Q: The target is a DUF3223 domain-containing protein from Pseudomonadota, possibly a single domain of it.

Target sequence: MAKAQPIEIAGHEFARKADALAFMKVMLNRYRPGDIVSTVDGAFLVEALKRHPDATSKIGPGVRNFEVRSADYGTQCFWILRTDGSEERFSYKKCV

Starting minibinder: SELARVARRLDEAVERLGRLDSTLERKQREAARARRNDPGRVAQAEAEVLEVHRQEDAPFRLMAVLTARLDQLEQ

This is the structural model for those sequences.
């Protein structure tokens, strides 16, 4: 039987990885470059980031908040704003 | 069964997106390196990044279609 493995992130239950990916794509697209991610979305992203294969290095000393910034060719991505003032991008696609 | 086949295709689309995302990150690093150290390569390196972005469209579209189909089949 082709039952997908469910994923829970920050209290959201997704039946399949594809649902979580779509959710985060929609979330990202609600912002423009330079926007600070909302407190609610940021809480979700903190939990999603823990699933990233490089979670320890991405989180570093701790996450203060998130921002959306320009990426290549008119795209955009999430950036981690760390508690020590350092910053780093991450791919939400690796967080599932 | 059709449900099993659709689920398998969805898994494959998700896996392809993961591979493209890893390729994208590699190409982005190569482009950054070219901007610092190899101006003659910059145009090609950036074109390669753009091509990976274009390739991600298909698995995202397929995921949406197949998810909708699975929802229909599971009712």
């Amino acid at each position: 039987m082709a039952k997908a493995q469910p994923i829970e992130i920050a209290g959201h239950e997704f039946a399949r990885k594809a649902d979580a990916l779509a959710f985060m794509k929609v979330m990202l697209n609600r912002y423009r470059p330079g926007d600070i991610v909302s407190t609610v979305d940021g809480a979700f992203l903190v939990e999603a980031l823990k699933r990233h294969p490089d979670a320890t290095s991405k989180i570093g000393p701790g996450v203060r908040n998130f921002e959306v910034r320009s990426a290549d060719y008119g795209t955009q991505c999430f950036w981690i704003l760390r508690t020590d003032g350092s910053e780093e991008r991450f791919s939400y696609k690796k967080c599932v | 069964s059709e449900l099993a086949r659709v689920a398998r295709r969805l898994d494959e689309a998700v896996e392809r997106l993961g591979r493209l995302d890893s390729t994208l990150e590699r190409k982005q690093r190569e482009a950054a390196r070219a901007r610092r150290n190899d101006p003659g390569r910059v145009a090609q390196a950036e074109a390669e990044v753009l091509e990976v972005h274009r390739q991600e469209d298909a698995p995202f579209r397929l995921m949406a279609v197949l998810t909708a189909r699975l929802d229909q089949l599971e009712q």

A: Every structure and outcome here reflects how a prediction model sees the interface, and none is a laboratory measurement.

Q: The first trial puts E25F and L50D into the binder. What happens?

A: It ranks far worse, and the complex can no longer be modelled reliably. Binder E25, in helix 1, forms a salt bridge with target K94, while L50, in helix 2, rests against target Y73. Phenylalanine cannot supply the charge, and aspartate is a poor partner for a ring face, so either could be responsible.

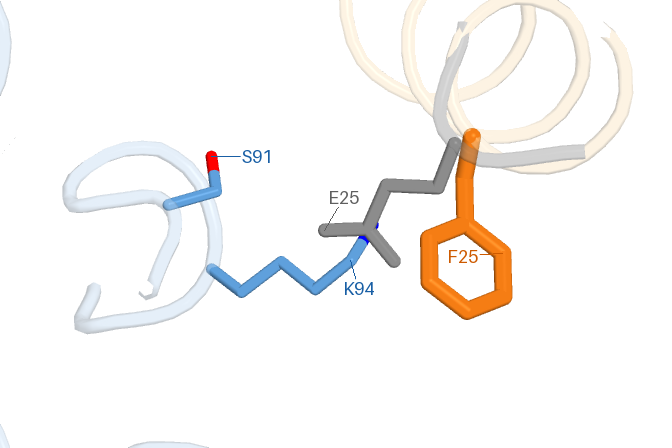
E25F, overlaid on the earlier pose near target S91 and K94, with the old side chain gray, the new one orange and target residues blue. Only one of the repeated predictions is pictured each time, with dashes for its possible hydrogen bonds; only those that persist from model to model count as bonds in the text.

Q: What about R54E with Q55R, in helix 2?

A: Predicted affinity increases, and this becomes the parent sequence. Neither position holds a steady contact before or after. Elsewhere, binder R35 gains a salt bridge to target D72, though binder E46 also approaches that like charge, and some contacts with target D72 and Y73 disappear. The effect may be indirect, and the contacts do not clearly explain it.

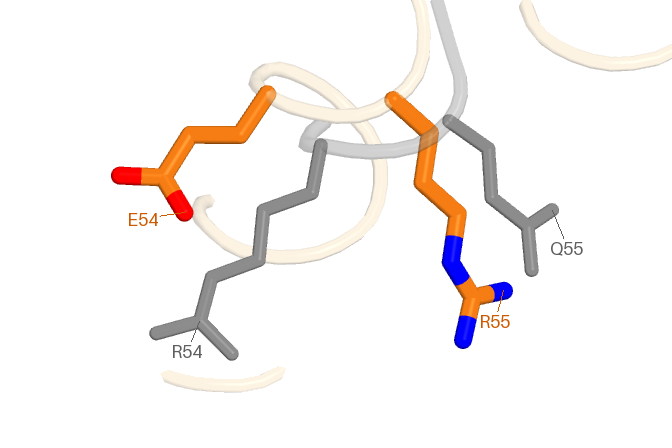
R54E and Q55R, with no target residue near enough to draw.

Q: How do F60H and D71L fare?

A: The design ranks far worse, with no dependable binding mode. In the parent, F60 on helix 2 lies against target L21, K25 and K93, and binder D71 pairs with target R16. Histidine is smaller and more polar than phenylalanine, and leucine cannot form a salt bridge. Both are plausible costs, but this trial cannot separate them.

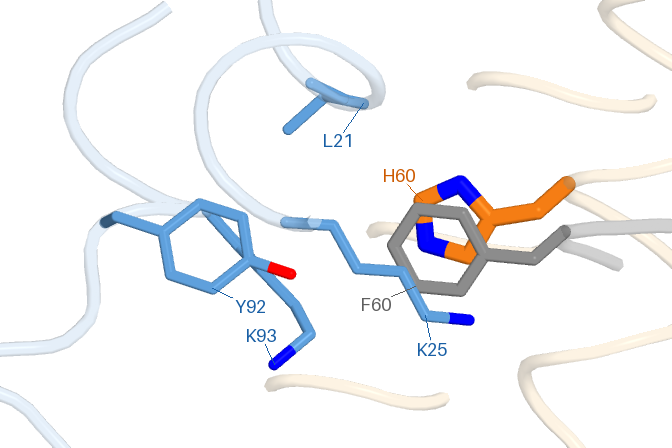
F60H beside target L21, K25, Y92 and K93.

Q: And A32R alone, in helix 1?

A: Predicted affinity decreases sharply. The alanine has no steady target contact, whereas the arginine brings its positive charge close to target R89. Repulsion is the likely reason, a reminder that a longer side chain can create trouble at a previously uninvolved position.

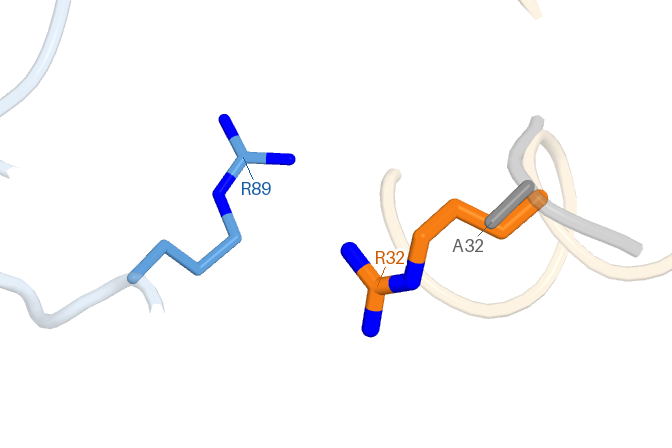
A32R near target R89.

Q: What comes of A31V and A47V?

A: The pair ranks worse. Binder position 31 only grazes target D72 with either residue. A47, in helix 2, sits against target Y73, but valine makes less contact despite being larger. Binder H53 gains a hydrogen bond to target T75, while F60 loses touch with target L21. Valine is less suited to helices than alanine, which may shift the fit.

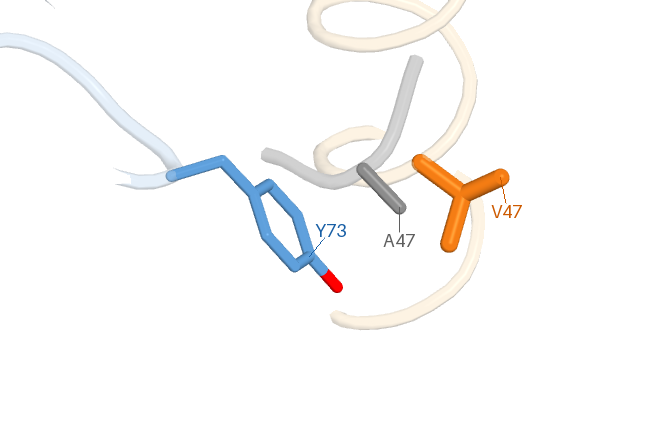
A47V beside target Y73.

Q: Next come A7E and Q28R, both in helix 1.

A: This ranks better, and both mutations join the parent sequence. Binder Q28 contacts and hydrogen-bonds to target R89. Arginine reaches further, touching target A71, forming a salt bridge with D72 and hydrogen-bonding to T75, although it stays near the like-charged R89. Binder E7 brushes target M1, A2 and K3, where alanine had no steady contact. The arginine looks the likelier contributor, but it is not tested alone.

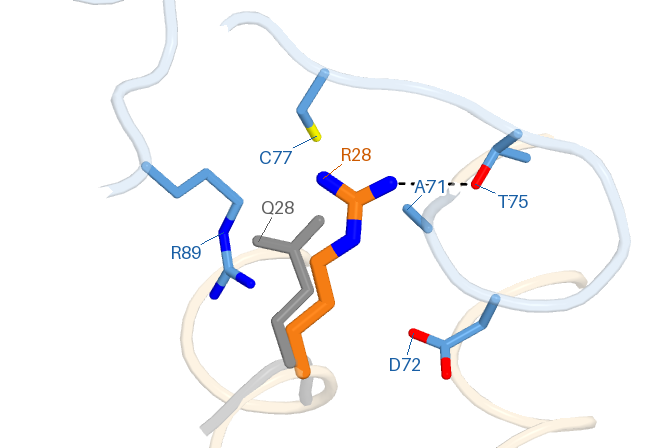
Q28R among target A71, D72, T75, C77 and R89.

Q: What do A31L and F60M do?

A: Predicted affinity decreases greatly, and the placement of the binder becomes uncertain. Binder A31 is marginal to the interface, just skimming target D72, while F60 covers target L21 and K25. Methionine is hydrophobic but lacks a broad, rigid ring, so I suspect position 60 more, without being able to exclude the leucine.

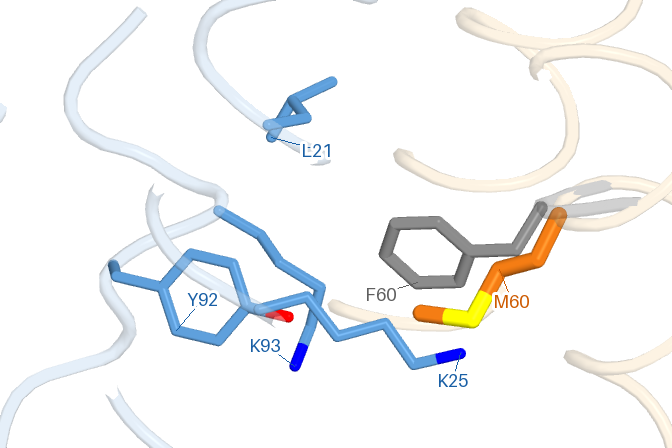
F60M, overlaid on the earlier pose, with target L21, K25, Y92 and K93.

Q: How about V14P with E56M?

A: They rank far worse, leaving no trustworthy model of the complex. Binder V14 nestles against target K17 and A18, and proline there would probably distort helix 1 by interrupting its backbone hydrogen bonds. Methionine at 56, in helix 2, also gives up the charge that pairs with target K93.

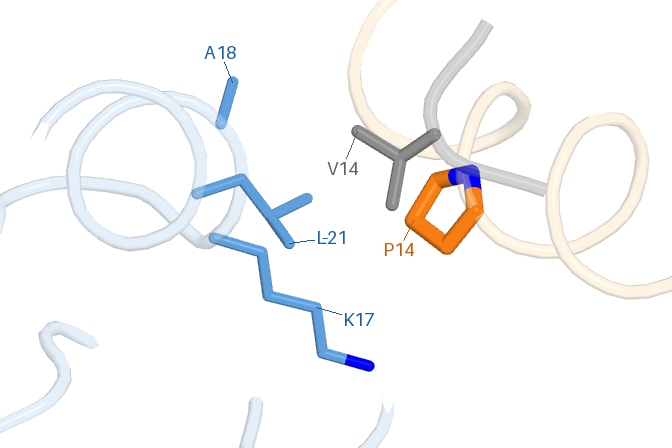
V14P, overlaid on the earlier pose, with target K17, A18 and L21.

Q: What is the result of D21W?

A: A large decrease in predicted affinity, with no reliable docking. Binder D21, in helix 1, hydrogen-bonds to target S91 and forms salt bridges with K93 and K94. Tryptophan is bulky and uncharged. Since it is the only mutation, the result suggests that this polar site suits a compact acid.

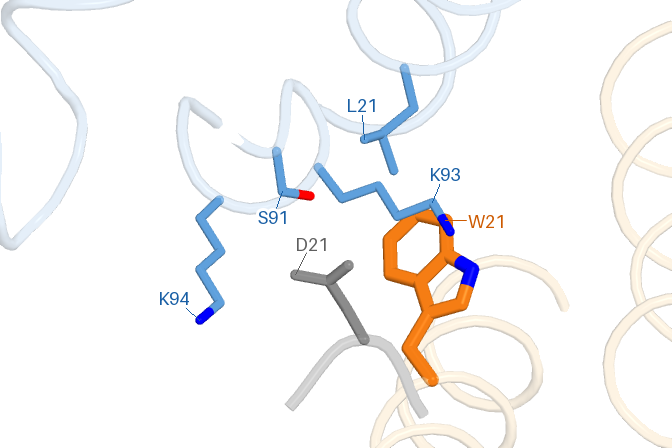
D21W among target L21, S91, K93 and K94.

Q: And E7I together with M63S?

A: Far worse is how it ranks, and the binding mode is unresolved. Binder E7 has only faint contact with the target's N-terminus. M63, in helix 2, covers target A18 and L21, a hydrophobic patch that small, polar serine would probably leave exposed. That is the more obvious cost, though the isoleucine may contribute.

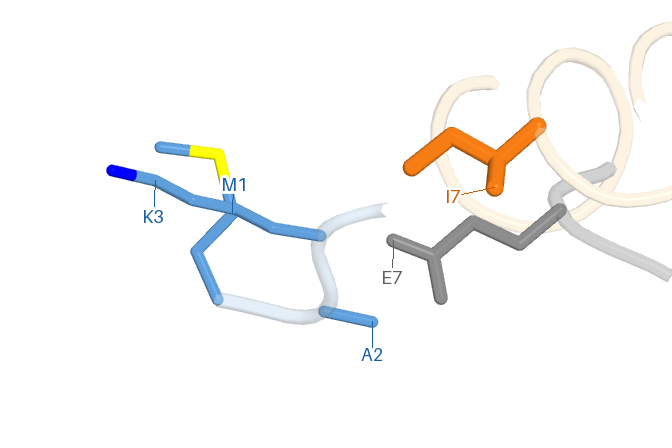
E7I near target M1, A2 and K3.

Q: What does R28Y do?

A: Predicted affinity is about unchanged, and the parent keeps its arginine. Tyrosine gives up the salt bridge to target D72 and the hydrogen bond to T75, but lies against target A71, C77 and R89 without charge repulsion. Binder E25 switches its salt bridge from target K94 to R89, and binder H53 hydrogen-bonds to target T75. These exchanges seem to balance, so position 28 need not be charged.

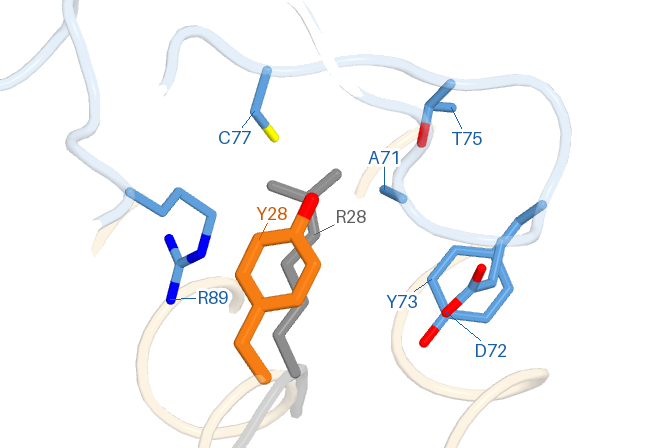
R28Y among target A71, D72, Y73, T75, C77 and R89.

Q: Then A47G and M63V, both in helix 2?

A: The variant ranks far worse and finds no convincing position on the target. Binder A47 has only slight contact with target Y73, but glycine tends to loosen a helix. Valine keeps position 63 hydrophobic, yet may be too short to reach target A18 and L21 as methionine does. Either could matter.

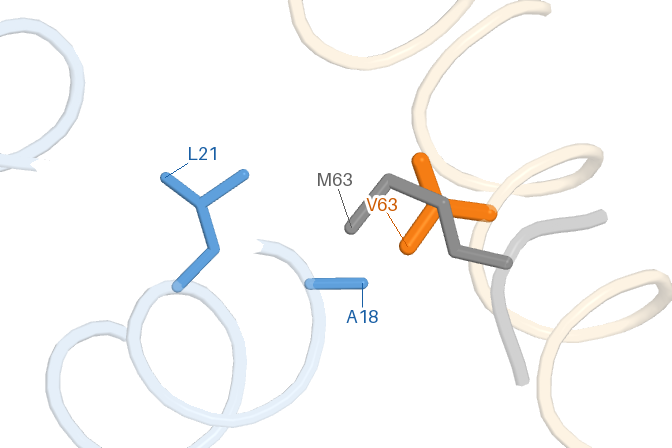
M63V beside target A18 and L21.

Q: How does F60W turn out?

A: Predicted affinity increases, and W60 enters the parent sequence. Tryptophan keeps the contacts with target L21 and K25 and extends to Y92. Elsewhere, binder E46 and V49 regain contact with target Y73 and binder H53 hydrogen-bonds to target D72, while R35 loses its salt bridge. The larger ring probably covers this patch more fully, consistent with the declines in the trials containing histidine or methionine here.

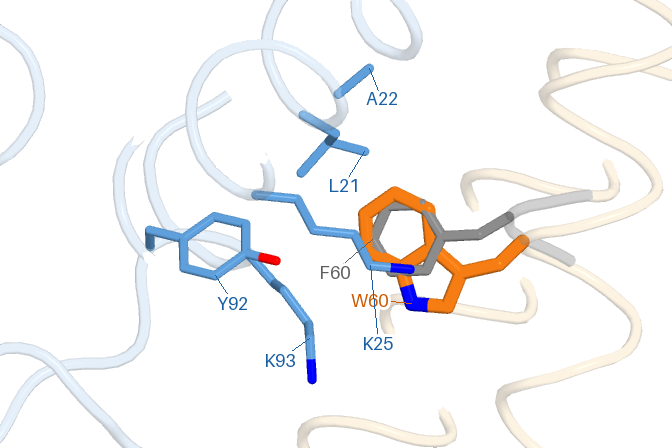
F60W among target L21, A22, K25, Y92 and K93.

Q: What about E46Q and M63N?

A: They rank far worse, with the complex too uncertain to interpret. Binder E46 has a backbone hydrogen bond with target Y73, which glutamine could in principle retain. Asparagine puts a short polar group against target A18 and L21. Every replacement of M63 so far accompanies a large drop, which implicates it, although each comes with another mutation.

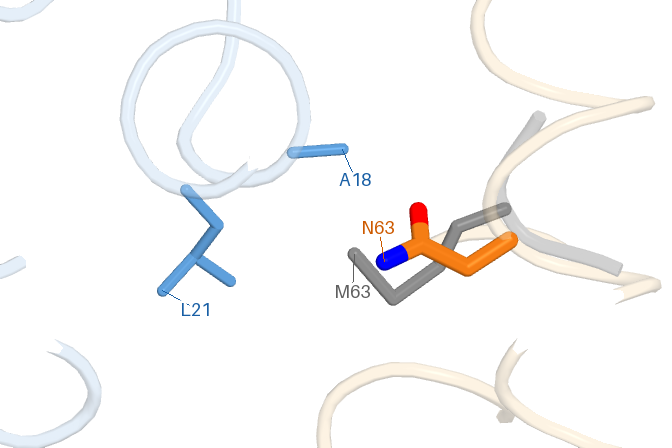
M63N, overlaid on the earlier pose, with target A18 and L21.

Q: And L10F, in helix 1?

A: Predicted affinity decreases steeply, and no credible pose remains. Binder L10 fits against target A18. Phenylalanine is hydrophobic too, but its rigid ring may crowd either the target or the binder's other helix. Extra bulk helps at position 60 and apparently does not fit here.

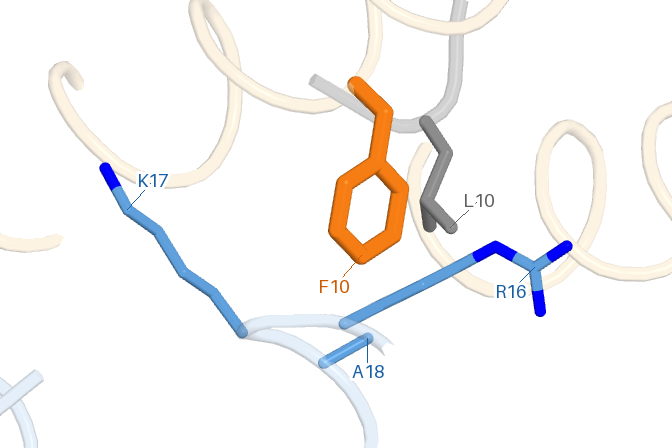
L10F near target R16, K17 and A18.

Q: What happens with A31L and L50A?

A: The ranking is essentially level, so neither is kept. Position 31 has no steady target contact before or after, and alanine at 50 still touches target Y73. Binder E46 and V49 lose that tyrosine, but E54 now contacts it and hydrogen-bonds to it, perhaps compensating. Leucine at 31 is tolerated in this setting, which points further toward F60M as the cause of the earlier drop.

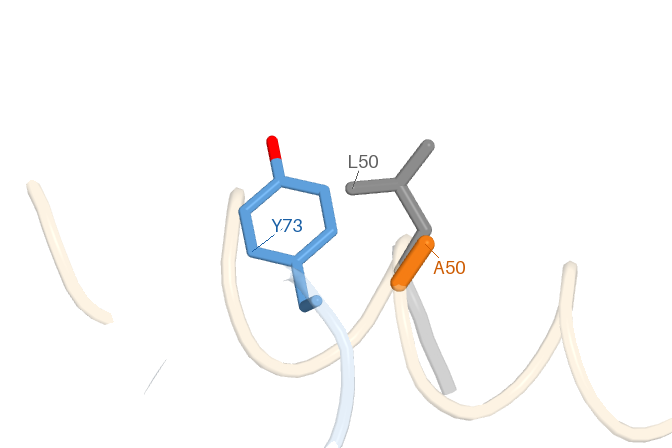
L50A beside target Y73.

Q: How do D11S and D21N fare, in helix 1?

A: The design ranks far worse and cannot be placed with confidence. Binder D11 only skims target A2 and A4. Asparagine at 21 is close to aspartate in size and can hydrogen-bond, but cannot form salt bridges with target K93 and K94. Taken with D21W, this suggests the charge matters, though D11S may share responsibility.

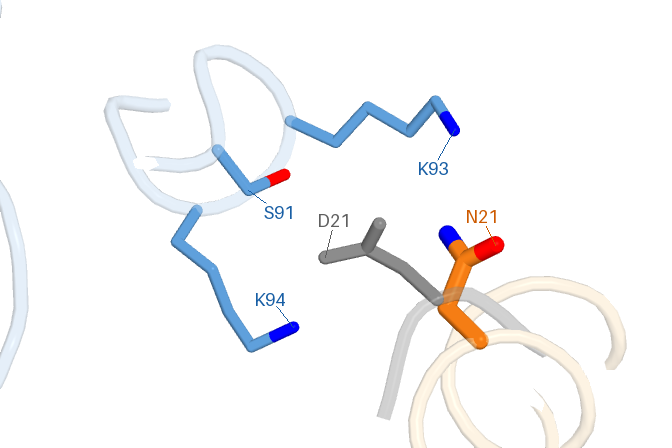
D21N, overlaid on the earlier pose, with target S91, K93 and K94.

Q: And G18D, on the same helix?

A: Predicted affinity holds about steady, and the parent stays as it is. Glycine has little contact with target K94, while aspartate adds a salt bridge and a backbone hydrogen bond. That lysine already pairs with binder D21, so another acid may add little.

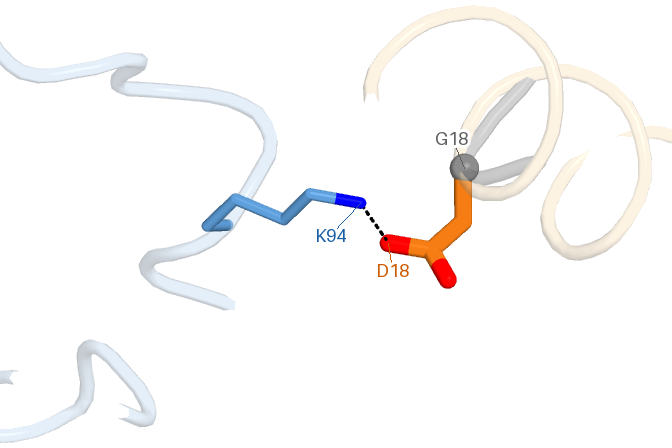
G18D beside target K94.

Q: Which design is best overall?

A: The one from the F60W trial, which also carries A7E, Q28R, R54E and Q55R. It ranks far better than the start, with a confidently predicted interface.

Its sequence: SELARVERRLDEAVERLGRLDSTLERKRREAARARRNDPGRVAQAEAEVLEVHEREDAPWRLMAVLTARLDQLEQ

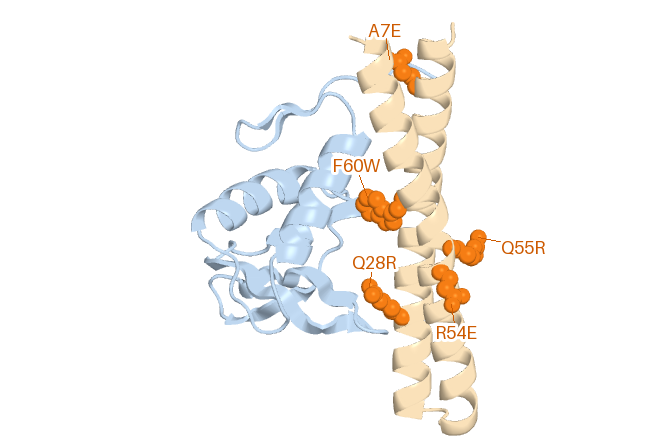
The final complex, with the target pale blue, the binder pale orange and side chains that differ from the start as orange spheres.

Q: What does this target want from a binder?

A: The predictions favor hydrophobic cover over target A18 and L21, supplied by binder L10, V14 and M63, with a large aromatic at 60, preferably tryptophan, reaching target K25 and Y92. They favor acids facing the target's basic residues: binder D21 at K93 and K94, E56 at K93, and D71 and E74 at R16. Of these, D21 has the most direct support.

Around target D72, Y73 and T75, binder E46, V49, L50 and H53 complete the interface, and there is more latitude. Arginine and tyrosine rank alike at 28, and alanine can serve at 50.

The predictions disfavor arginine at 32, phenylalanine at 10 and tryptophan at 21. Paired mutations also argue, less directly, against shortening M63, removing the ring at 60, neutralizing the interface acids, or putting proline or glycine into the helices.